# Changing a minibinder for the ribonuclease P protein

Our target was the protein component of ribonuclease P from Planctomycetota.

Target sequence: MNSNRFPKSARLLKSDEFDRVFRRRCVVSDDLLVLHAERGLAEETRMGLVVSRKCGNAVVRNRWKRILREAFRLVRSELPQGLDLVIVPRRNGKPGAIPSLVAAQSSLSELVKRAAKKLASASK

Starting binder: PTFDEAIDELFSPLYRKMKRGIKKIEKKYGKKEEINDELLMLGSDHYVEALKAAKKIKKKGFSEAEAFAVLAEKAEDVFDKAFDKGAARFAKQ

Folding the sequences together gives this model.
Amino acid sequence: MNSNRFPKSARLLKSDEFDRVFRRRCVVSDDLLVLHAERGLAEETRMGLVVSRKCGNAVVRNRWKRILREAFRLVRSELPQGLDLVIVPRRNGKPGAIPSLVAAQSSLSELVKRAAKKLASASK
Amino acid sequence: PTFDEAIDELFSPLYRKMKRGIKKIEKKYGKKEEINDELLMLGSDHYVEALKAAKKIKKKGFSEAEAFAVLAEKAEDVFDKAFDKGAARFAKQ
Repeated sequence: MNSNRFPKSARLLKSDEFDRVFRRRCVVSDDLLVLHAERGLAEETRMGLVVSRKCGNAVVRNRWKRILREAFRLVRSELPQGLDLVIVPRRNGKPGAIPSLVAAQSSLSELVKRAAKKLASASK
Repeated sequence: PTFDEAIDELFSPLYRKMKRGIKKIEKKYGKKEEINDELLMLGSDHYVEALKAAKKIKKKGFSEAEAFAVLAEKAEDVFDKAFDKGAARFAKQ
């Protein structure tokens, strides 16, 4: 069985990497997520997460992180490549409204495509 | 100083900067749809400031990663209050 681990090379790990993405101010959102994007430093698209206590207690937050990492793993080969992403769960006011894996996959795929368009149209 | 005291000291000027930025956006983009996008972009700036402030905690002997987790959460709380307030006002119209 192939490893389902989220490889280190596909993660944003350092504060400077998050800083660079946030400074780009390229932001897209839907009902589930807020996604920040910048042209990446590596060839493959990478992602980092910011999951606040507003999403719930520690158990709920860990479930959010697990679902988002799995959703990204499942779709990453089909996403636009060469991006650095920071993904933030959207607070929608519904307690325990953790998305299904399929909904997270669909949201990520759509948002990344929108972010890629925004970055391309900025001609930077 | 304790970790909590250091966090409060670092967050105080960030809080004031965040409140000013939100107020400017509310005055300039009182329209429903535009205000949401502007607040999201401002939220990106708030994360930059939280990261910067978290780096200063290392000089006080505390963890940068722990400080960012706390500062980001506090910044999100400020942002959420403004976002909910703005959305509720325009949703009534």

All structures and binding effects here are computed predictions, which only experiments could confirm.

## Trial 1

We began with Leu42→Gln/Leu51→His/Glu64→Asn in the binder, and the predicted effect on binding was strongly unfavorable. The binder's Leu51, on helix 2, had nestled among the target's Ser15, Phe18, Asp19 and Phe22. Its Glu64, on helix 3, had hydrogen-bonded to that serine, while its Leu42 only grazed target Arg25. The variant could not be placed reliably on the target. A polar histidine may have suited the aromatic patch poorly, but we could not separate the three changes.

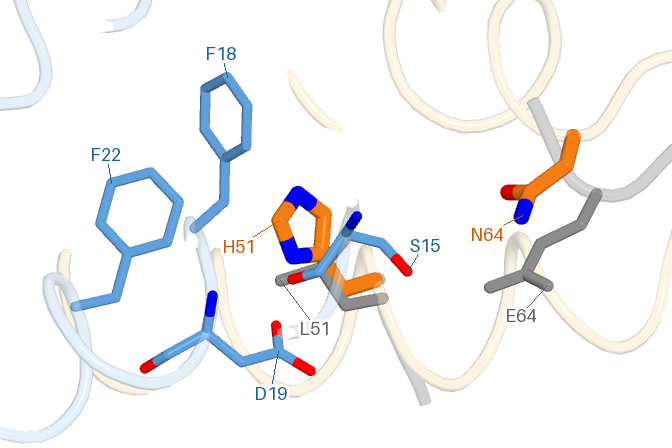
Leu51→His/Glu64→Asn, with old side chains gray, new ones orange, and target Ser15, Phe18, Asp19 and Phe22 blue. These views use one predicted model apiece and draw its polar contacts as dashes; the discussion ignores those that don't recur across predictions.

## Trial 2

With Glu73→Met in place, the binder was predicted to bind worse. This helix 3 glutamate had formed a salt bridge with target Arg53. Methionine lay against the target's Arg53 and Lys54, but it had no charge to offer either, so the lost pairing was the likely cost.

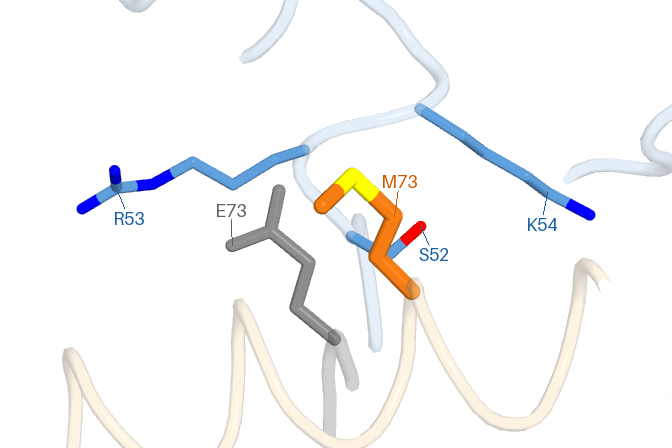
Glu73→Met beside target Ser52, Arg53 and Lys54.

## Trial 3

Carrying Leu40→Phe/Val48→Ala/Glu76→Val, the binder was severely impaired in modelled binding relative to the working design, still our starting sequence. On binder helix 2, Leu40 had rested on the target's strand residues Val27, Ser29 and Val34, and Val48 on the target's Phe22 and Arg23. Binder Glu76 had hydrogen-bonded to target Ser52. No dependable complex emerged, leaving crowding, lost nonpolar contact and a missing hydrogen bond all as possible causes.

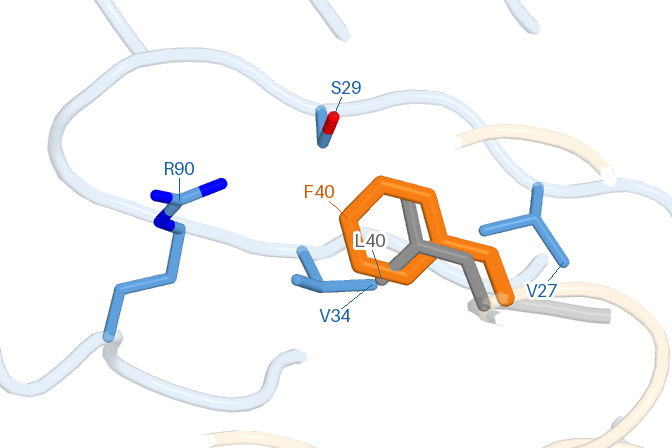
Leu40→Phe with target Val27, Ser29, Val34 and Arg90.

## Trial 4

When introduced alone, Leu51→Tyr greatly impaired predicted binding. The tyrosine touched the target's Ser15, Asp16 and Asp19, but gave up leucine's contacts with target Phe18 and Phe22. You might expect an aromatic ring to welcome such neighbors. Here it was probably too long and rigid to settle where leucine had.

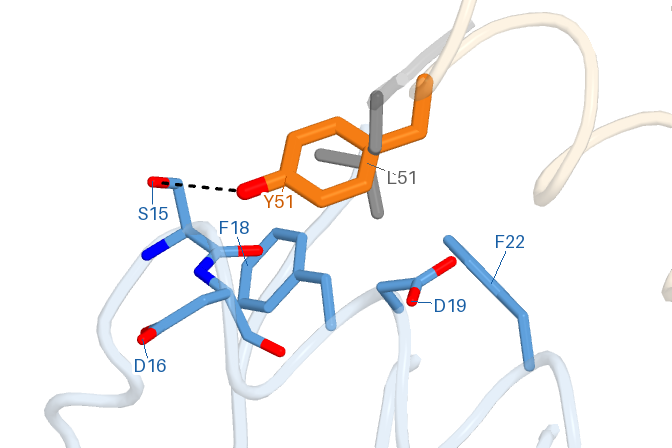
Leu51→Tyr among target Ser15, Asp16, Phe18, Asp19 and Phe22.

## Trial 5

With Leu40→Tyr/Ser44→Asp/Phe83→Thr, the binder appeared in the predictions to bind far less tightly. Look at binder Ser44, on helix 2: it had hydrogen-bonded to target His36 and the backbone of target Phe22. Binder Leu40 had covered the target's strands, while binder Phe83 merely brushed target Arg90. The variant's position was uncertain. Aspartate may have forced a charge into a tight site, or tyrosine may have crowded the strands.

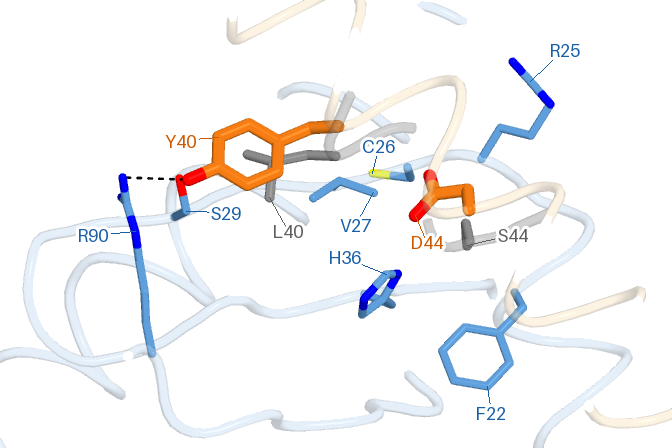
Leu40→Tyr/Ser44→Asp near target Phe22, Val27, Ser29 and His36.

## Trial 6

Consider Glu76→Asn/Phe79→Tyr/Asp80→Trp. Relative to the working design, computed affinity was sharply lowered. All three sat on binder helix 3, where Glu76 had bonded to target Ser52 and Phe79 had no lasting target contact. Binder Asp80 had touched target Lys54 and formed a salt bridge with target Arg91. Removing two acids beside this basic surface could have hurt, as could tryptophan's bulk, but there was no trustworthy bound structure to consult.

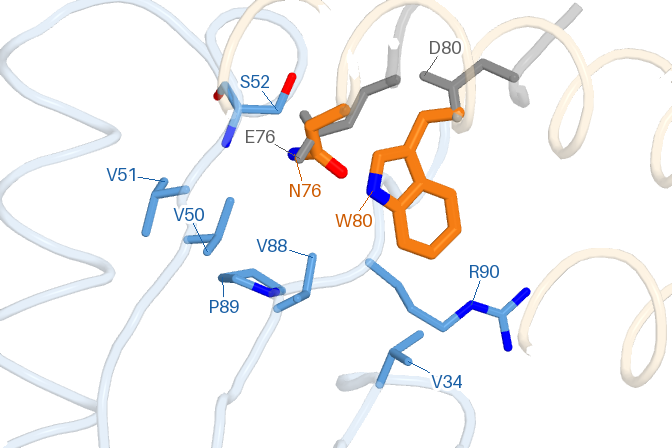
Glu76→Asn/Asp80→Trp with target Val50, Ser52, Val88 and Arg90.

## Trial 7

For Ala6→Leu, the predicted effect on binding was favorable. Neither residue at this helix 1 position kept any contact with the target. Elsewhere, binder Asp80 stopped leaning on target Arg91, and binder Lys52 came near the similarly charged target Arg23, neither of which explained a gain. Perhaps leucine filled out the binder's own fold. This became the working design.

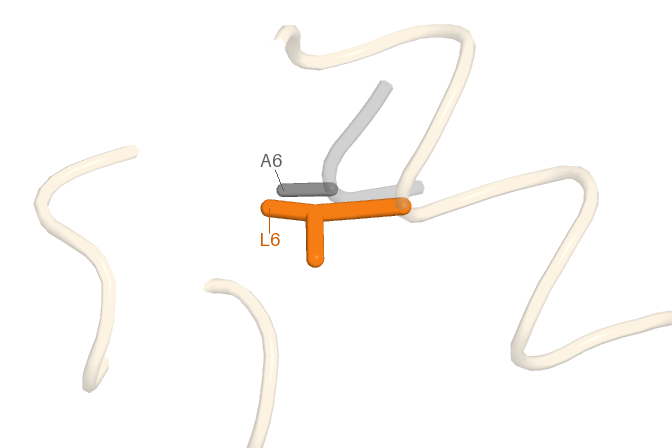
Ala6→Leu, with no target residue near enough to draw.

## Trial 8

With Lys31→Ser/Met41→Lys/Ala69→Asp in place, the binder was predicted to bind better. Its loop position 31 stayed clear of the target, and its Lys41 lay along target Arg25 as methionine had. On helix 3, the new Asp69 just reached the target's Val51, Ser52 and Arg53, where alanine had made no steady contact.

An acid near that arginine might have helped, though no change was tested alone. Binder Glu64 also lost its hydrogen bond to target Ser15, and binder Phe83 its contact with target Arg90. All three changes were carried forward.

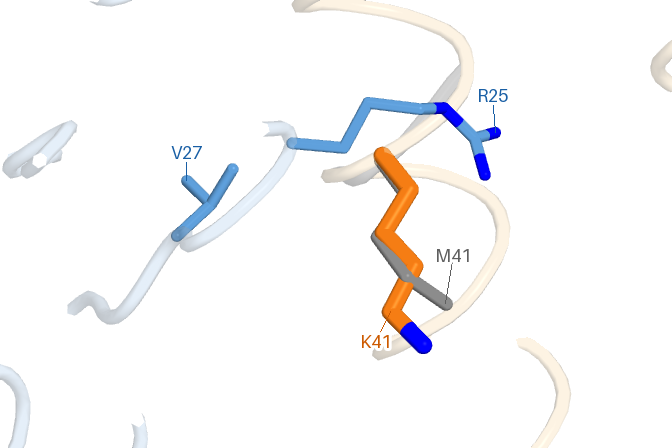
Met41→Lys beside target Arg25 and Val27.

## Trial 9

Carrying Glu73→Met, the binder was essentially unchanged from the working design in predicted binding. Both side chains lay against target Arg53 and Lys54. Recall that this change had removed a salt bridge in trial 2. By now binder Glu73 no longer made that bridge, so there was presumably less to lose. The working design kept its glutamate.

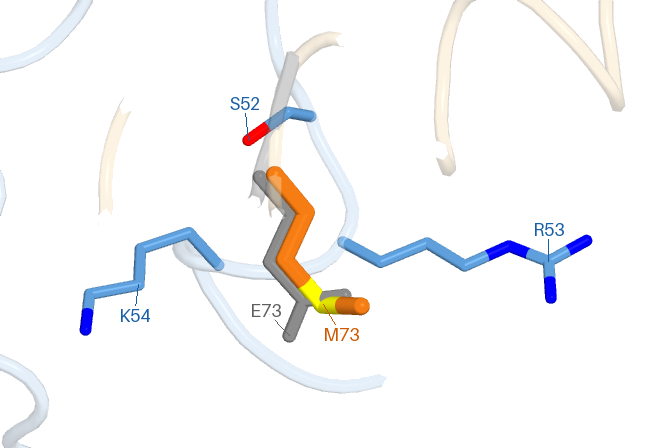
Glu73→Met with target Ser52, Arg53 and Lys54.

## Trial 10

When introduced together, Leu51→Asn/Glu64→Gly/Phe68→Leu badly impaired modelled binding. Binder Asn51 hydrogen-bonded to target Asp19 but abandoned target Phe18 and Phe22. Binder position 68 lost its contact with target Val50, and position 64 its faint touch on target Ser15, although binder Asp80 settled against target Lys54. The new contacts apparently could not repay the loss of nonpolar ones.

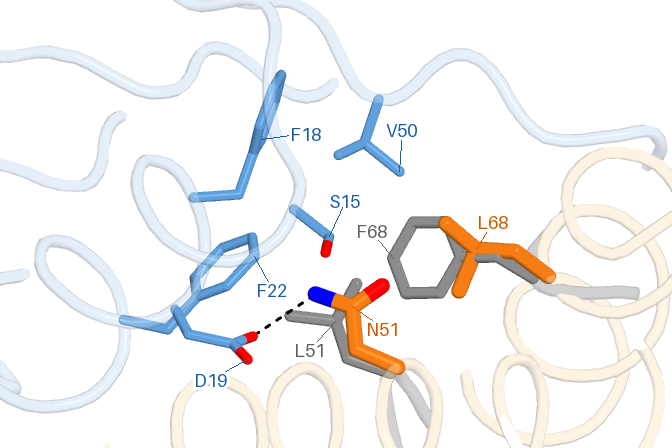
Leu51→Asn/Phe68→Leu with target Ser15, Phe18, Asp19, Phe22 and Val50.

## Trial 11

With Val48→Glu, the binder was expected to bind much less tightly. Valine had sat against target Phe22 and Arg23, and you could imagine glutamate pairing with that arginine. Yet this single change left no convincing bound arrangement. The likely lesson was that covering the phenylalanine with a compact, nonpolar group mattered more than matching a nearby charge.

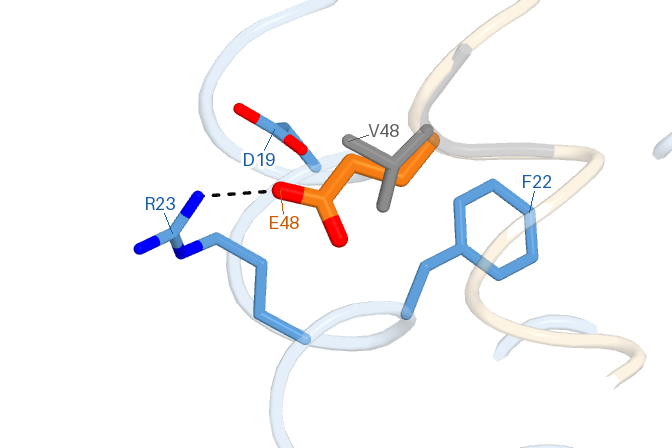
Val48→Glu near target Asp19, Phe22 and Arg23.

## Trial 12

Now consider Lys41→Ile/Asp77→Lys/Lys92→Gly. Predicted affinity fell below that of the working design. Binder Ile41 still met target Arg25, and binder position 92 remained out of contact, but reversing the charge at 77 removed a salt bridge to target Lys54.

Binder Ser44 also lost its hydrogen bond to the backbone of target Phe22 and now touched target Arg25. Either loss could have mattered, and the return of the binder's contacts with target Ser15 and Arg90 did not compensate.

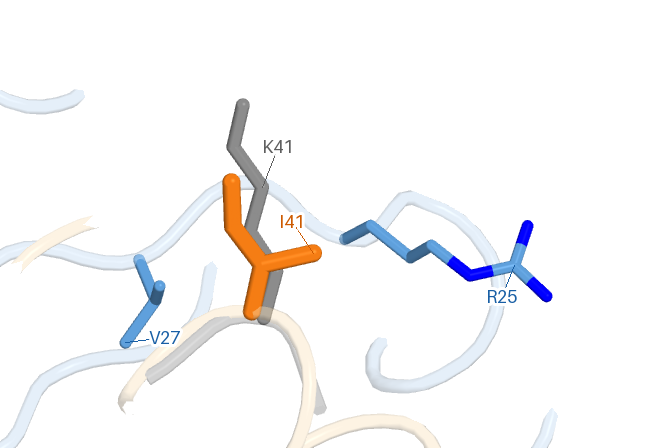
Lys41→Ile beside target Arg25 and Val27.

## Trial 13

For Ser44→Leu/Glu66→Arg/Ala72→Phe, the computed effect on binding was highly unfavorable. Leucine could not supply serine's hydrogen bonds to target Phe22 and His36. Binder Glu66 had formed a salt bridge with target Arg53, which another arginine would tend to repel, and binder Ala72 had skimmed target Ser52, perhaps leaving little room for a ring. Without a reliable placement of the variant, each remained a suspect.

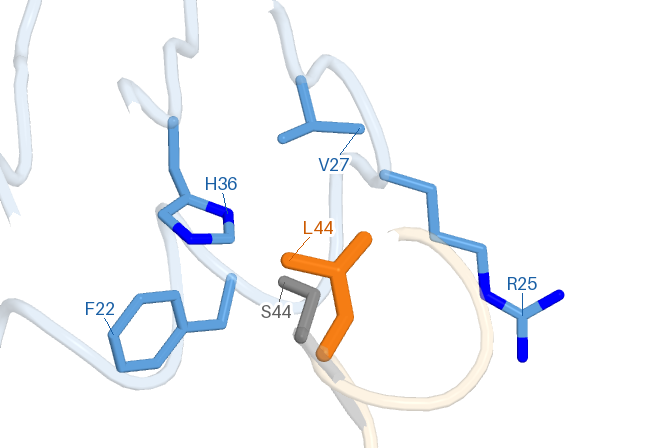
Ser44→Leu among target Phe22, Arg25, Val27 and His36.

## Trial 14

With Glu66→Asp/Asp80→Gln/Ala88→Gln in place, the binder was predicted to bind about the same. Its shorter Asp66 no longer reached target Arg53. Its Gln80 traded a salt bridge with target Lys54 for glancing contact with target Arg91 and Asn92, while its position 88 stayed off the interface. Exposed salt bridges compete with water, which may be why these seemed dispensable. The changes were not kept.

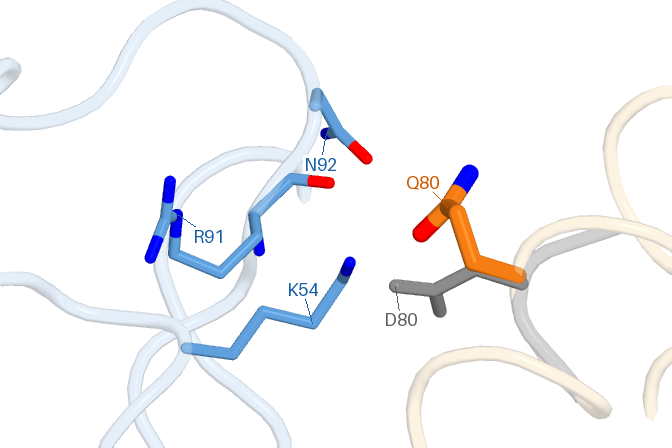
Asp80→Gln near target Lys54, Arg91 and Asn92.

## Trial 15

Carrying Gly30→Asn/Glu73→Met/Asp77→Lys, the binder was improved in predicted binding over the working design. Its loop position 30 made no steady target contact before or after. Its Met73 kept contact with target Arg53 and Lys54, while its Lys77 lost the salt bridge to that lysine and only grazed it.

Meanwhile binder Asp69 gained a salt bridge to target Arg53, binder Asp80 drew against target Lys54, and binder Lys41 approached the like charge of target Arg25. Glu73→Met alone had been neutral in this background, and Asp77→Lys had belonged to a losing set, so the gain may have come from the combination rearranging the charge pairs. All three changes entered the working design.

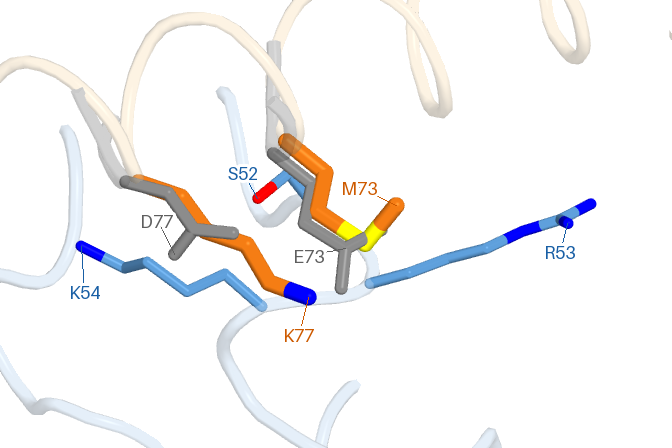
Glu73→Met/Asp77→Lys beside target Ser52, Arg53 and Lys54.

## Trial 16

When introduced into this binder, Val48→Asn/Glu66→Trp/Asp69→Tyr greatly weakened predicted binding. The binder's Glu66 and Asp69 had both paired with target Arg53, and Asp69 had also hydrogen-bonded to that arginine's backbone and rested against target Ser52. Bulky aromatics now replaced those acids, and a polar amide replaced the valine beside target Phe22. No credible complex resulted, possibly because both regions were disturbed at once.

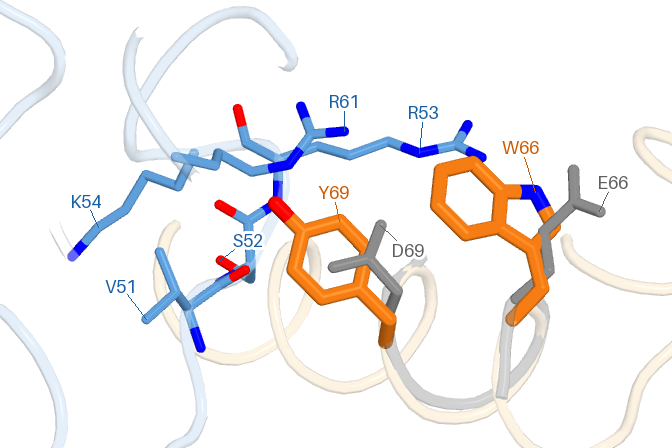
Glu66→Trp/Asp69→Tyr, laid onto the earlier design's pose, with target Val51, Ser52, Arg53, Lys54 and Arg61.

## Trial 17

With Val48→Tyr/Leu51→Phe/Glu64→Leu, the modelled binder appeared to bind far less tightly. Its Tyr48 met target Asp19 and Arg23, and its Phe51 met target Ser15, Asp16, Phe18 and Asp19. Notice what was missing: both positions had let go of target Phe22. Binder Leu64 also could not hydrogen-bond to target Ser15. A new salt bridge from binder Lys55 to target Asp19 did not rescue the variant, and as in trial 4, larger rings seemed to fit poorly.

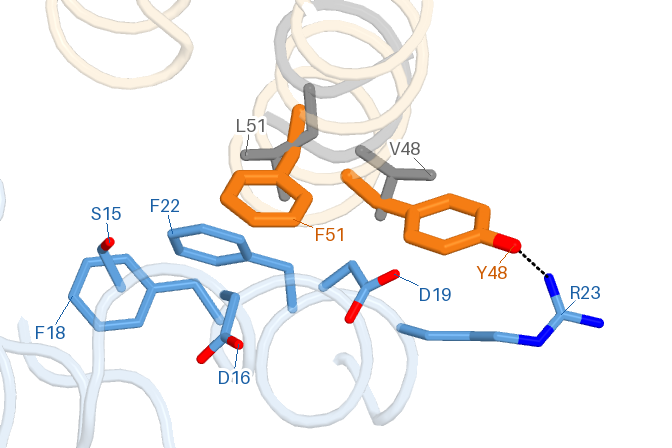
Val48→Tyr/Leu51→Phe with target Ser15, Asp16, Phe18, Asp19, Phe22 and Arg23.

## What this target wants from a binder

The best design came from trial 15 and was predicted to bind far better than the start, in a confidently modelled complex. It carried Ala6→Leu/Gly30→Asn/Lys31→Ser/Met41→Lys/Ala69→Asp/Glu73→Met/Asp77→Lys.

Final binder: PTFDELIDELFSPLYRKMKRGIKKIEKKYNSKEEINDELLKLGSDHYVEALKAAKKIKKKGFSEAEAFDVLAMKAEKVFDKAFDKGAARFAKQ

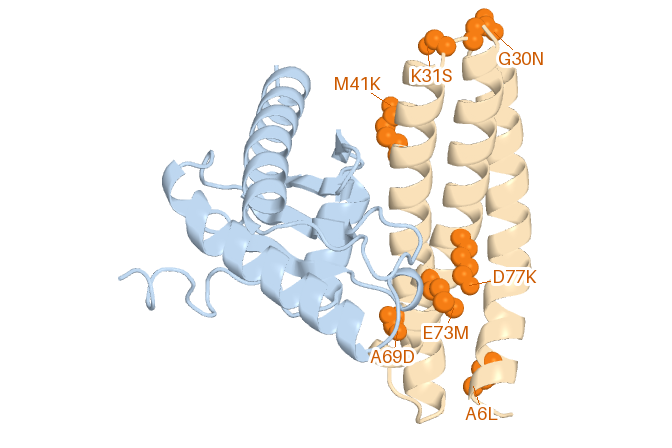
The whole final complex, with the target pale blue, the binder pale orange, and side chains that differ from the start as orange spheres.

So what should you take away? On binder helix 2, the predictions favored modest aliphatic side chains: Val48 and Leu51 over target Phe22, each supported by a single-change trial. With less direct evidence, they favored binder Leu40 on the target's strands and a small hydrogen-bonding residue, Ser44, by target His36. The binder's Tyr47 lay against target Phe22, His36, Val50 and Val88, and its Asp45 and Lys55 paired with target Arg25 and Asp16 respectively, though these three were never varied.

On binder helix 3, the predictions favored well-placed acids: Glu66 and Asp69 at target Arg53, Glu76 at target Ser52, and Asp80 at target Lys54. Binder Glu64 met target Ser15, and binder Phe68 covered target Val50. Individual salt bridges were negotiable, and their worth seemed to depend on their neighbors.

The predictions argued against combinations that traded those acids for bulky aromatics or replaced the serine at binder position 44. Above all, they disfavored polar, charged or aromatic replacements at binder positions 48 and 51, and favored keeping the target's Phe22 snugly covered.